User: What is the target, and where does the binder sit on it?

Reply: It is a KTSC domain-containing protein from Sphingosinicella humi. The binder, a nanobody, is modelled against several strands and their neighbouring loops, where aromatic and charged side chains mix. Nothing here is measured in a lab: structures and outcomes alike are computed predictions.

User: The target sequence is MPPEVEFPDSTAVARAAYRPGDCVLDLWWRQDDGDRTGRRYRYFDVPKAKYCELLAVHRAGGSVGEFCNREIKSHFDYAPAEED

The starting nanobody, which is the first lead, is QVQLQESGGGLVQPGGSLRLSCAASGLTSDNYIMGWFRQAPGKEREFVAMIILTSRATDYADSVKGRFTISRDNGKNTVYLQMDSLKPEDTAVYYCAARALGHHQVNDPSNYDSWGQGTQVTVSS

A model of the two together, with the target as the first chain:
């Protein structure tokens, strides 16, 4: 089970998890204000470097939601995923 | 031109197993997604499983998780669907599909460009 990183200050993305072995990035997109869980989407073939960029944006206090919309959402094949 | 040929369908009792194969030809690289969809009479074609040929990342429909396993032959463009613990509701024509990597939903059949002819799977007492 990959470690999750939470984004409590992001209005768009609640958390992320990355599996470097198969390059799968999970993002939990908040469905409305106050959605603490989010809806999980899996993004395929996401390079580790791209995930490292996401984490760097988070650490620098930048907008995780803007990064994910620009760099992830329109660039990789994806599937909605159920919670487990 | 990508061409797909399924095999391995048949009649099996509930609780039984089948292994479907899909042989692909005409792939220009490994930058493809291959998957399985199924269609029961009177229903829309639904996603079953997919695999990305390079990374071997997989995804499954909720209804088959834990029972079906998709895999790729080493160094070949043949994909398998191992179906265990089969139920009558798994009865359908199973189709192999393929498309190039992109930025689309992997479980949407409208995003797949190449399709096999289908193989019938029947689970009945």

Numbering runs sequentially along each chain, without an antibody scheme, and mutations are always in the binder. How does Ile33→Val look for binding?

Reply: Poor; predicted binding deteriorates. Ile33, in CDR1, rests against the target's Asp77. Valine is one carbon shorter and may not reach as well, but the variant has no reliable modelled pose to check.

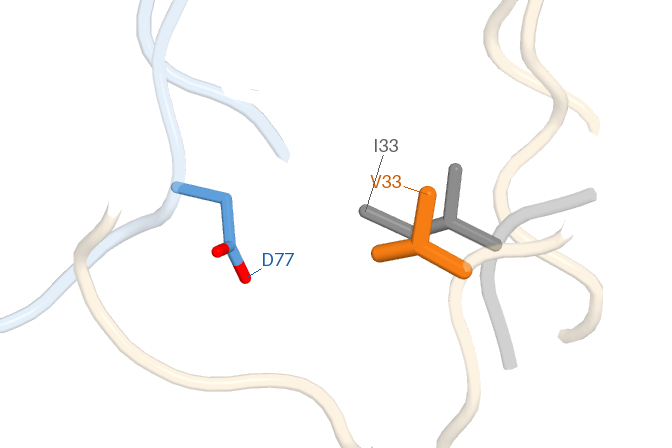
Ile33→Val beside target Asp77, with the old side chain gray, the new one orange and target residues blue. Only one of the repeated predictions is pictured each time, with dashes for its possible hydrogen bonds; the text follows the consensus of the predictions, so the two can differ.

User: Does the Arg99→Ile variant bind more tightly than the current lead?

Reply: No; predicted binding is weaker. Arg99, in CDR3, forms a salt bridge with the target's Asp77. The new pose is uncertain, but isoleucine cannot pair with a carboxylate, so the missing charge is a likely cause.

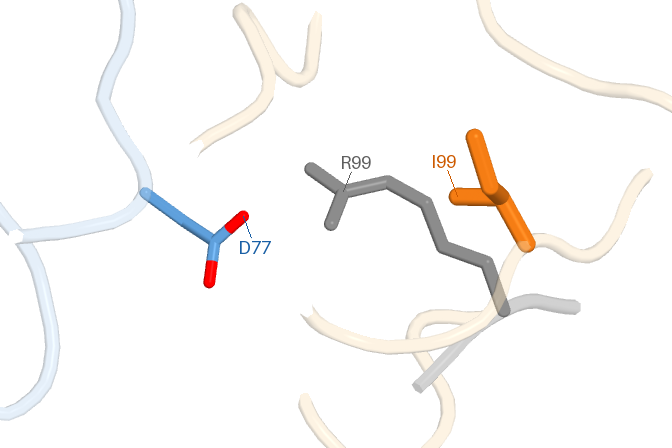
Arg99→Ile beside target Asp77.

User: Does His103→Arg/Gln105→Arg make the association less stable?

Reply: Yes, it is predicted to become less stable. In CDR3, His103 lies against the target's Ser74, His75 and Phe76 and makes a backbone hydrogen bond to Asp77, while Gln105 covers the target's Tyr78 and Pro80. The variant cannot be placed with confidence, and neither arginine can be singled out.

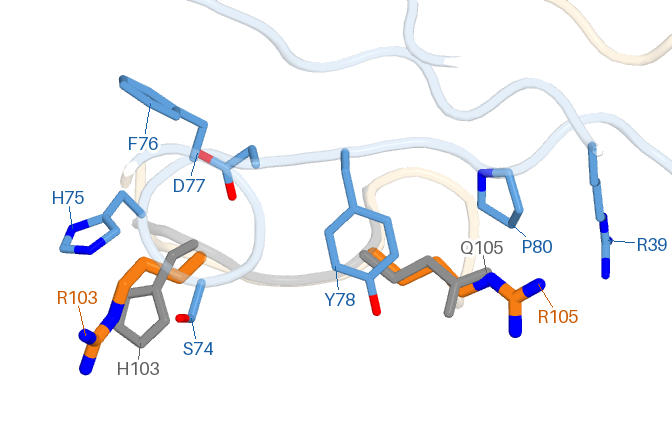
His103→Arg/Gln105→Arg with target Arg39, Ser74 through Tyr78, and Pro80.

User: After Ile52→His/His103→Tyr, does the binder attach better?

Reply: No, it is expected to attach less well. Ile52, in CDR2, touches the target's Phe44 and Asp45. Histidine puts a polar ring there, while tyrosine enlarges the ring at 103. Either might disturb the fit, but no dependable pose emerges.

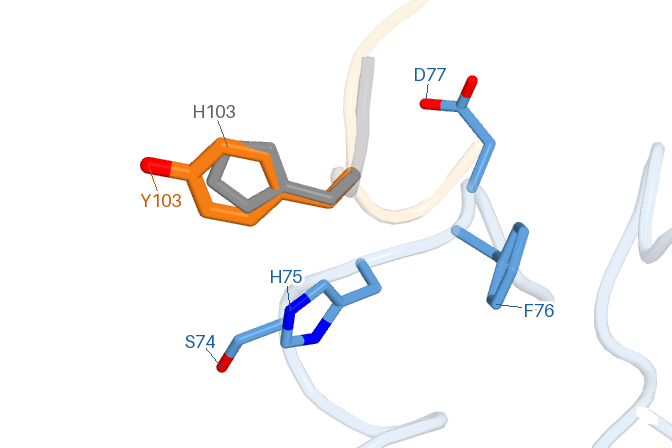
His103→Tyr with target Ser74, His75, Phe76 and Asp77.

User: What happens to binding with Arg99→Lys/Asn107→Thr?

Reply: It improves greatly in the prediction, and this becomes the current lead. Lys99 keeps the salt bridge to the target's Asp77, and Thr107, in CDR3, only grazes the target's Ala79 and Pro80, much as asparagine grazed Pro80. The binder's Asp59 replaces its Ala57 and Val106 against the target's Phe44, and His103 loses its backbone hydrogen bond. These shifts do not explain so large a gain, and the credit belongs to the pair.

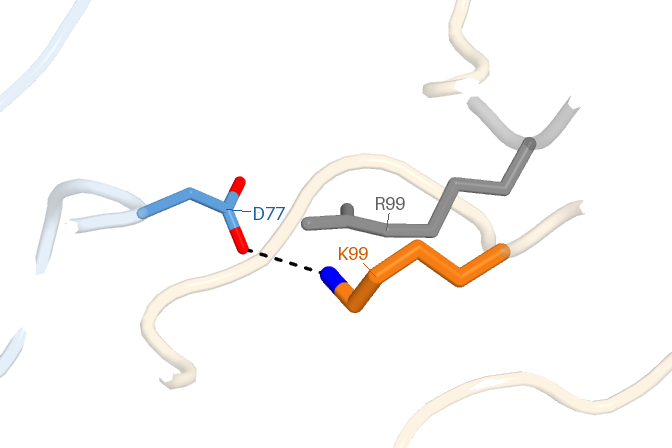
Arg99→Lys beside target Asp77.

User: Is the Asp59→Glu/His103→Tyr variant predicted to bind more strongly?

Reply: No, it appears to bind more weakly. In CDR2, the longer Glu59 keeps aspartate's salt bridge to the target's Arg42 and its contact with Phe44, and also reaches Ala79. Tyr103 touches the same target loop residues as histidine. The contacts leave the loss unexplained, though both variants carrying Tyr103 fall behind.

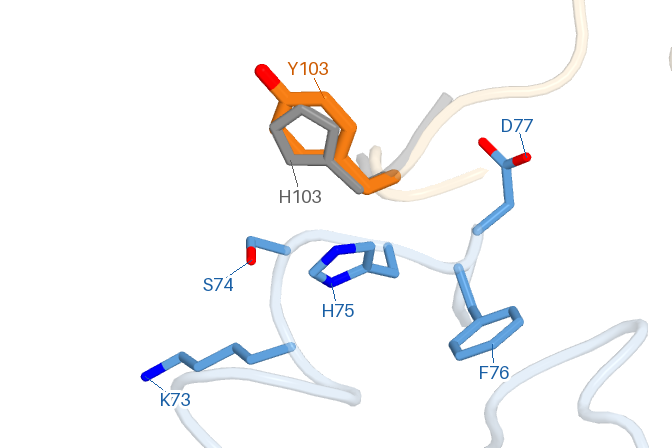
His103→Tyr with target Lys73 through Asp77.

User: How does Gln105→Val/Val106→Ile look?

Reply: Poor; computed binding deteriorates. The shorter Val105 still touches the target's Tyr78 but no longer Pro80. Ile106 keeps valine's backbone hydrogen bond with Tyr78 and its contacts with the target's Asp77 and Ala79, yet stops packing against Tyr78. This part of CDR3 may simply fit less snugly.

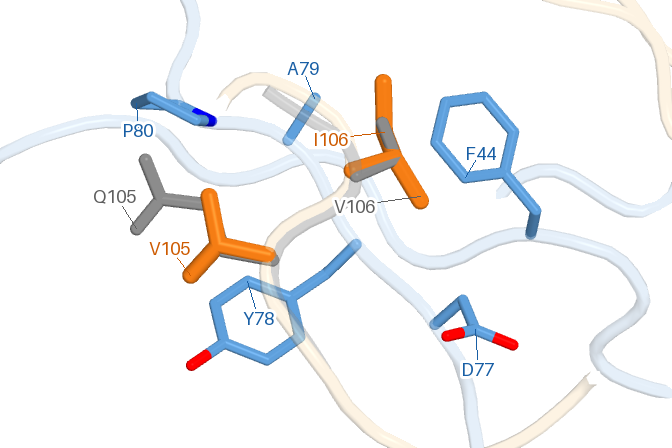
Gln105→Val/Val106→Ile with target Phe44 and Asp77 through Pro80.

User: Does the His104→Trp variant bind more tightly than the current lead?

Reply: No, predicted binding is essentially unchanged, so the mutation is not kept. Both residues hydrogen-bond to the target's Asp77 and Tyr78 through the CDR3 backbone, which probably explains why a much larger ring matters so little.

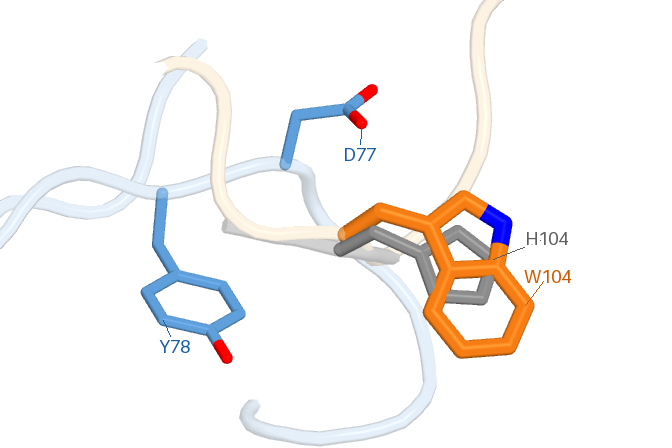
His104→Trp with target Asp77 and Tyr78.

User: Does Gly102→Tyr/His103→Asn/His104→Glu make the association less stable?

Reply: Yes, far less stable in the model. Gly102 makes backbone hydrogen bonds with the target's Asp77, whereas Tyr102 merely brushes His75 and Asp77. Asn103 retains the target's Ser74 but loses His75 and Phe76. Glu104 keeps its backbone bonds, and Val106 regains the target's Phe44. The loosened hold at 102 and 103 is a plausible cause, though no mutation is isolated.

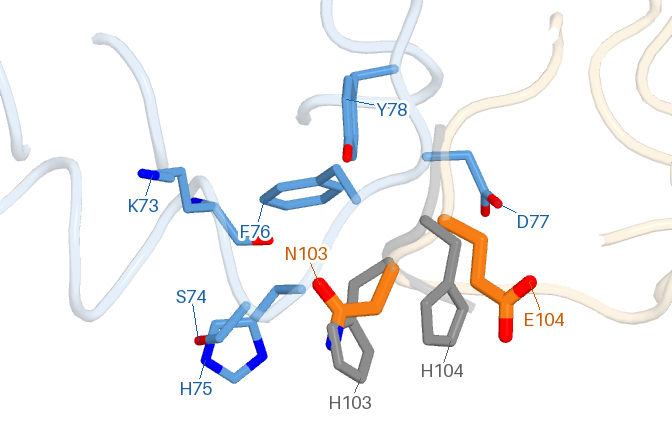
His103→Asn/His104→Glu with target Lys73 through Tyr78.

User: After Met50→Gln/Ser55→Tyr, does the binder attach better?

Reply: No, it is predicted to attach far less well. In CDR2, Met50 lies against the target's Phe44, and Ser55 hydrogen-bonds to the target's Asp45. Glutamine makes a greasy contact polar, and tyrosine is much bulkier than serine. Either could hurt, but the pose is too uncertain to tell.

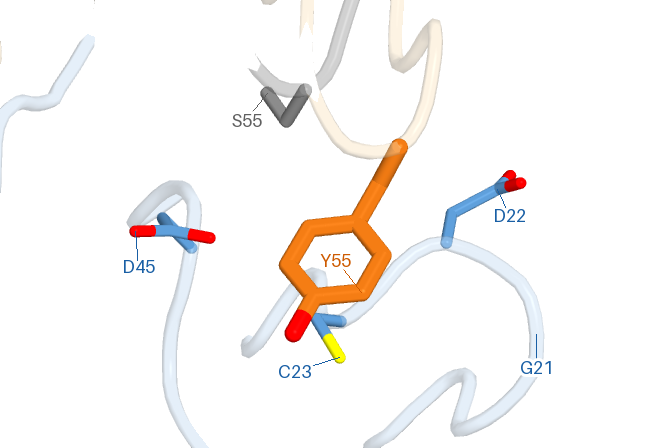
Ser55→Tyr with target Gly21, Asp22, Cys23 and Asp45.

User: What happens with Ile52→Val?

Reply: Predicted binding improves, making this the current lead. In the previous lead, Ile52 touches only Phe44 on the target; valine touches Asp45 too. The binder's Thr54 takes over the hydrogen bond to Asp45 from Ser55, which now rests on the target's Asp22 and bonds to its backbone. The smaller side chain seems to let CDR2 settle differently.

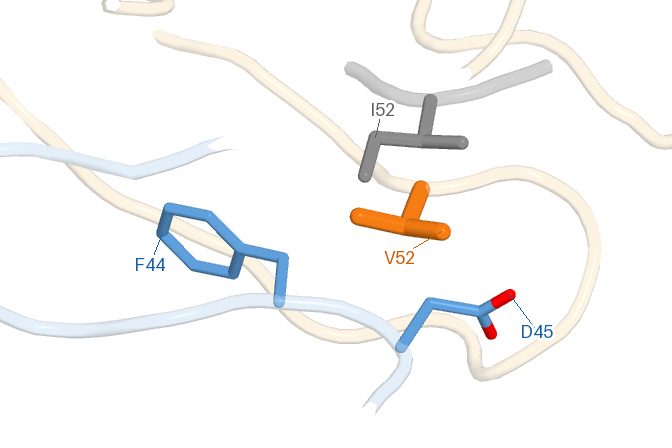
Ile52→Val with target Phe44 and Asp45.

User: Is the Ser55→Thr/Gln105→Arg/Asp113→Asn variant predicted to bind more strongly?

Reply: Yes, it appears to, and it becomes the current lead. Thr55 preserves serine's contacts with the target's Asp22. Arg105 still covers the target's Tyr78 and Pro80, despite nearing the like-charged Arg39. Position 113, in CDR3, has no lasting target contact either way.

Elsewhere, Val106 gains the target's Ala79, and framework Asp62 gains a backbone hydrogen bond to the target's Glu82. However, Val52 and Thr54 release the target's Asp45, and framework Lys65 approaches the target's positive Arg40. These mixed changes point to no single cause.

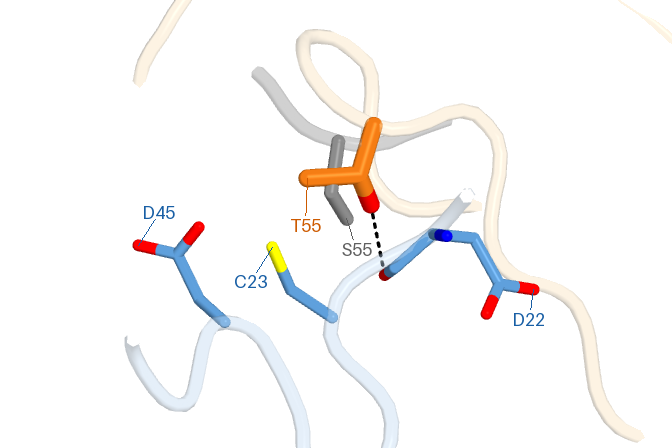
Ser55→Thr with target Asp22, Cys23 and Asp45.

User: How does Gly102→Lys/His103→Met look?

Reply: Poor; modelled binding deteriorates. Lys102 retains glycine's backbone bonds with the target's Asp77. Met103 still lies along the target's Ser74, His75 and Phe76, but lacks the backbone bond to Asp77 that His103 makes in the current lead. That loss may contribute, as may giving up glycine's flexibility.

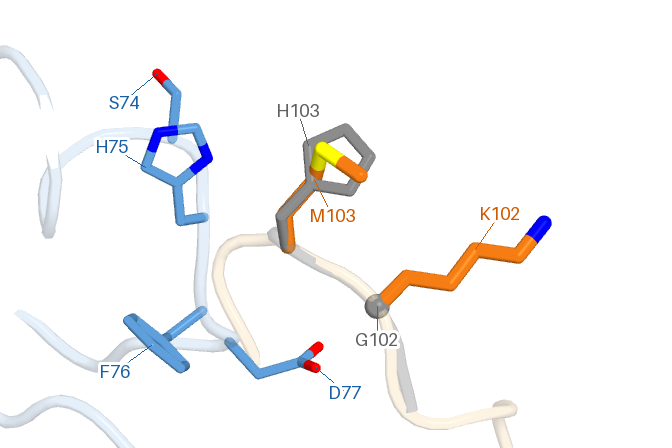
Gly102→Lys/His103→Met with target Ser74 through Asp77.

User: Does the Thr55→Ser/Val106→Met variant bind more tightly than the current lead?

Reply: No; predicted binding is much weaker. Ser55 makes the same contacts as threonine. Val106 nestles among the target's Phe44, Asp77, Tyr78 and Ala79, but methionine packs against Asp77 alone, although the backbone bond to Tyr78 survives. The long, unbranched side chain is the likelier culprit.

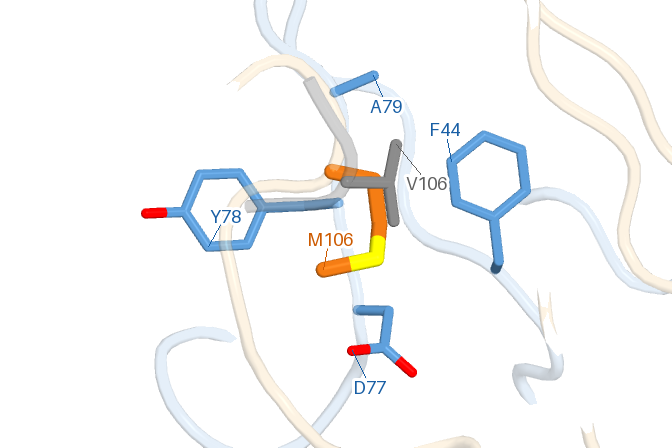
Val106→Met with target Phe44, Asp77, Tyr78 and Ala79.

User: Does Thr55→Arg/Ala57→Gly make the association less stable?

Reply: No, computed stability is about the same, and the current lead stays. Arg55 trades the target's Asp22 for contact with Cys23 and a salt bridge to Asp45. Ala57, in CDR2, rests on the target's Asp22 and Phe44, while glycine only skims them and Val24. The new charge pair may offset the lost packing.

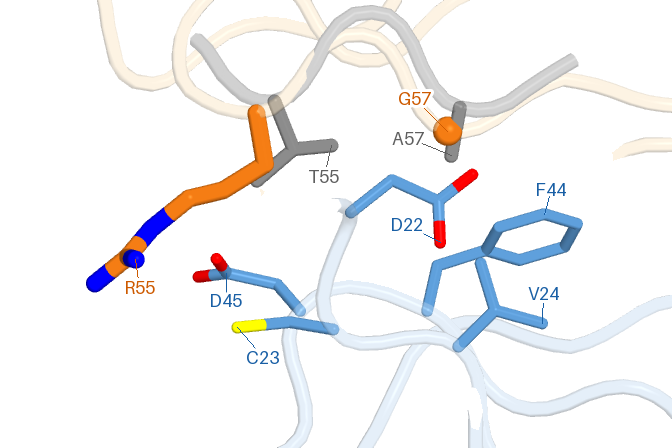
Thr55→Arg/Ala57→Gly with target Asp22, Cys23, Val24, Phe44 and Asp45.

User: After Met50→Leu/Arg105→Thr, does the binder attach better?

Reply: No, it is expected to attach about as before, so neither mutation is kept. Leu50 preserves the hydrophobic contact with the target's Phe44. Thr105 keeps the target's Tyr78 and loses Pro80, but removes the like charge near Arg39. The binder's Thr55 gains the target's Cys23 and Asp45, while Ala57 leaves Phe44. These changes may cancel.

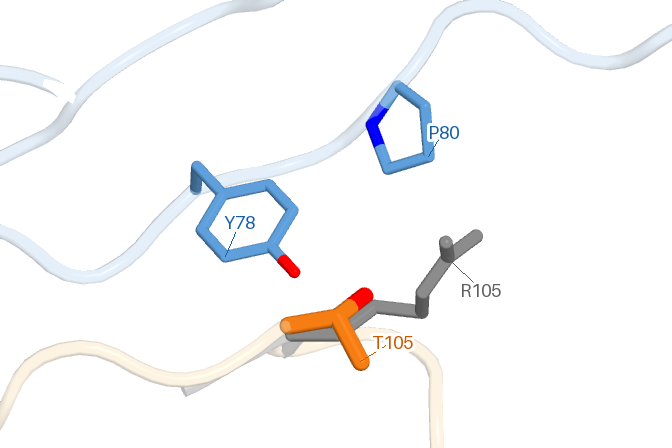
Arg105→Thr with target Tyr78 and Pro80.

User: Which design is best overall?

Reply: The one carrying Ile52→Val/Ser55→Thr/Arg99→Lys/Gln105→Arg/Asn107→Thr/Asp113→Asn. It is predicted to bind far better than the start, with a confidently modelled interface.

Its sequence is QVQLQESGGGLVQPGGSLRLSCAASGLTSDNYIMGWFRQAPGKEREFVAMIVLTTRATDYADSVKGRFTISRDNGKNTVYLQMDSLKPEDTAVYYCAAKALGHHRVTDPSNYNSWGQGTQVTVSS

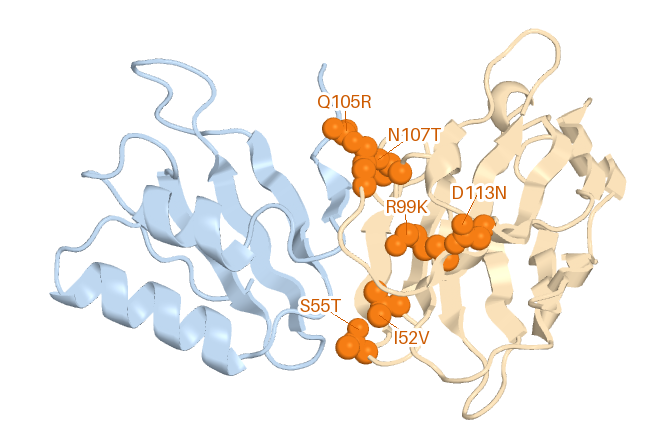
The whole final complex, with the target pale blue, the binder pale orange and side chains that differ from the start as orange spheres.

User: What does this target want from a binder?

Reply: The predictions favor a CDR3 that holds the target's Asp77 and Tyr78 through backbone bonds from binder positions 102 to 104 and 106, supported by Ile33 and a positive side chain at 99. They favor glycine at 102, histidine at 103 and compact valine at 106. Every variant replacing those three fares worse, though always with more than one mutation. Positions 104 and 105 look more forgiving.

In CDR2, they favor hydrophobic residues around the target's Phe44: methionine or leucine at 50 and valine at 52. The binder's Thr55 suits the backbone of the target's Asp22, and its Asp59 complements the target's Arg40 and Arg42.

The predictions argue against shortening Ile33 or removing the charge at 99 and, less certainly, against polar residues at 50 or 52, tyrosine at 55 or 103, and larger side chains at 102 or 106.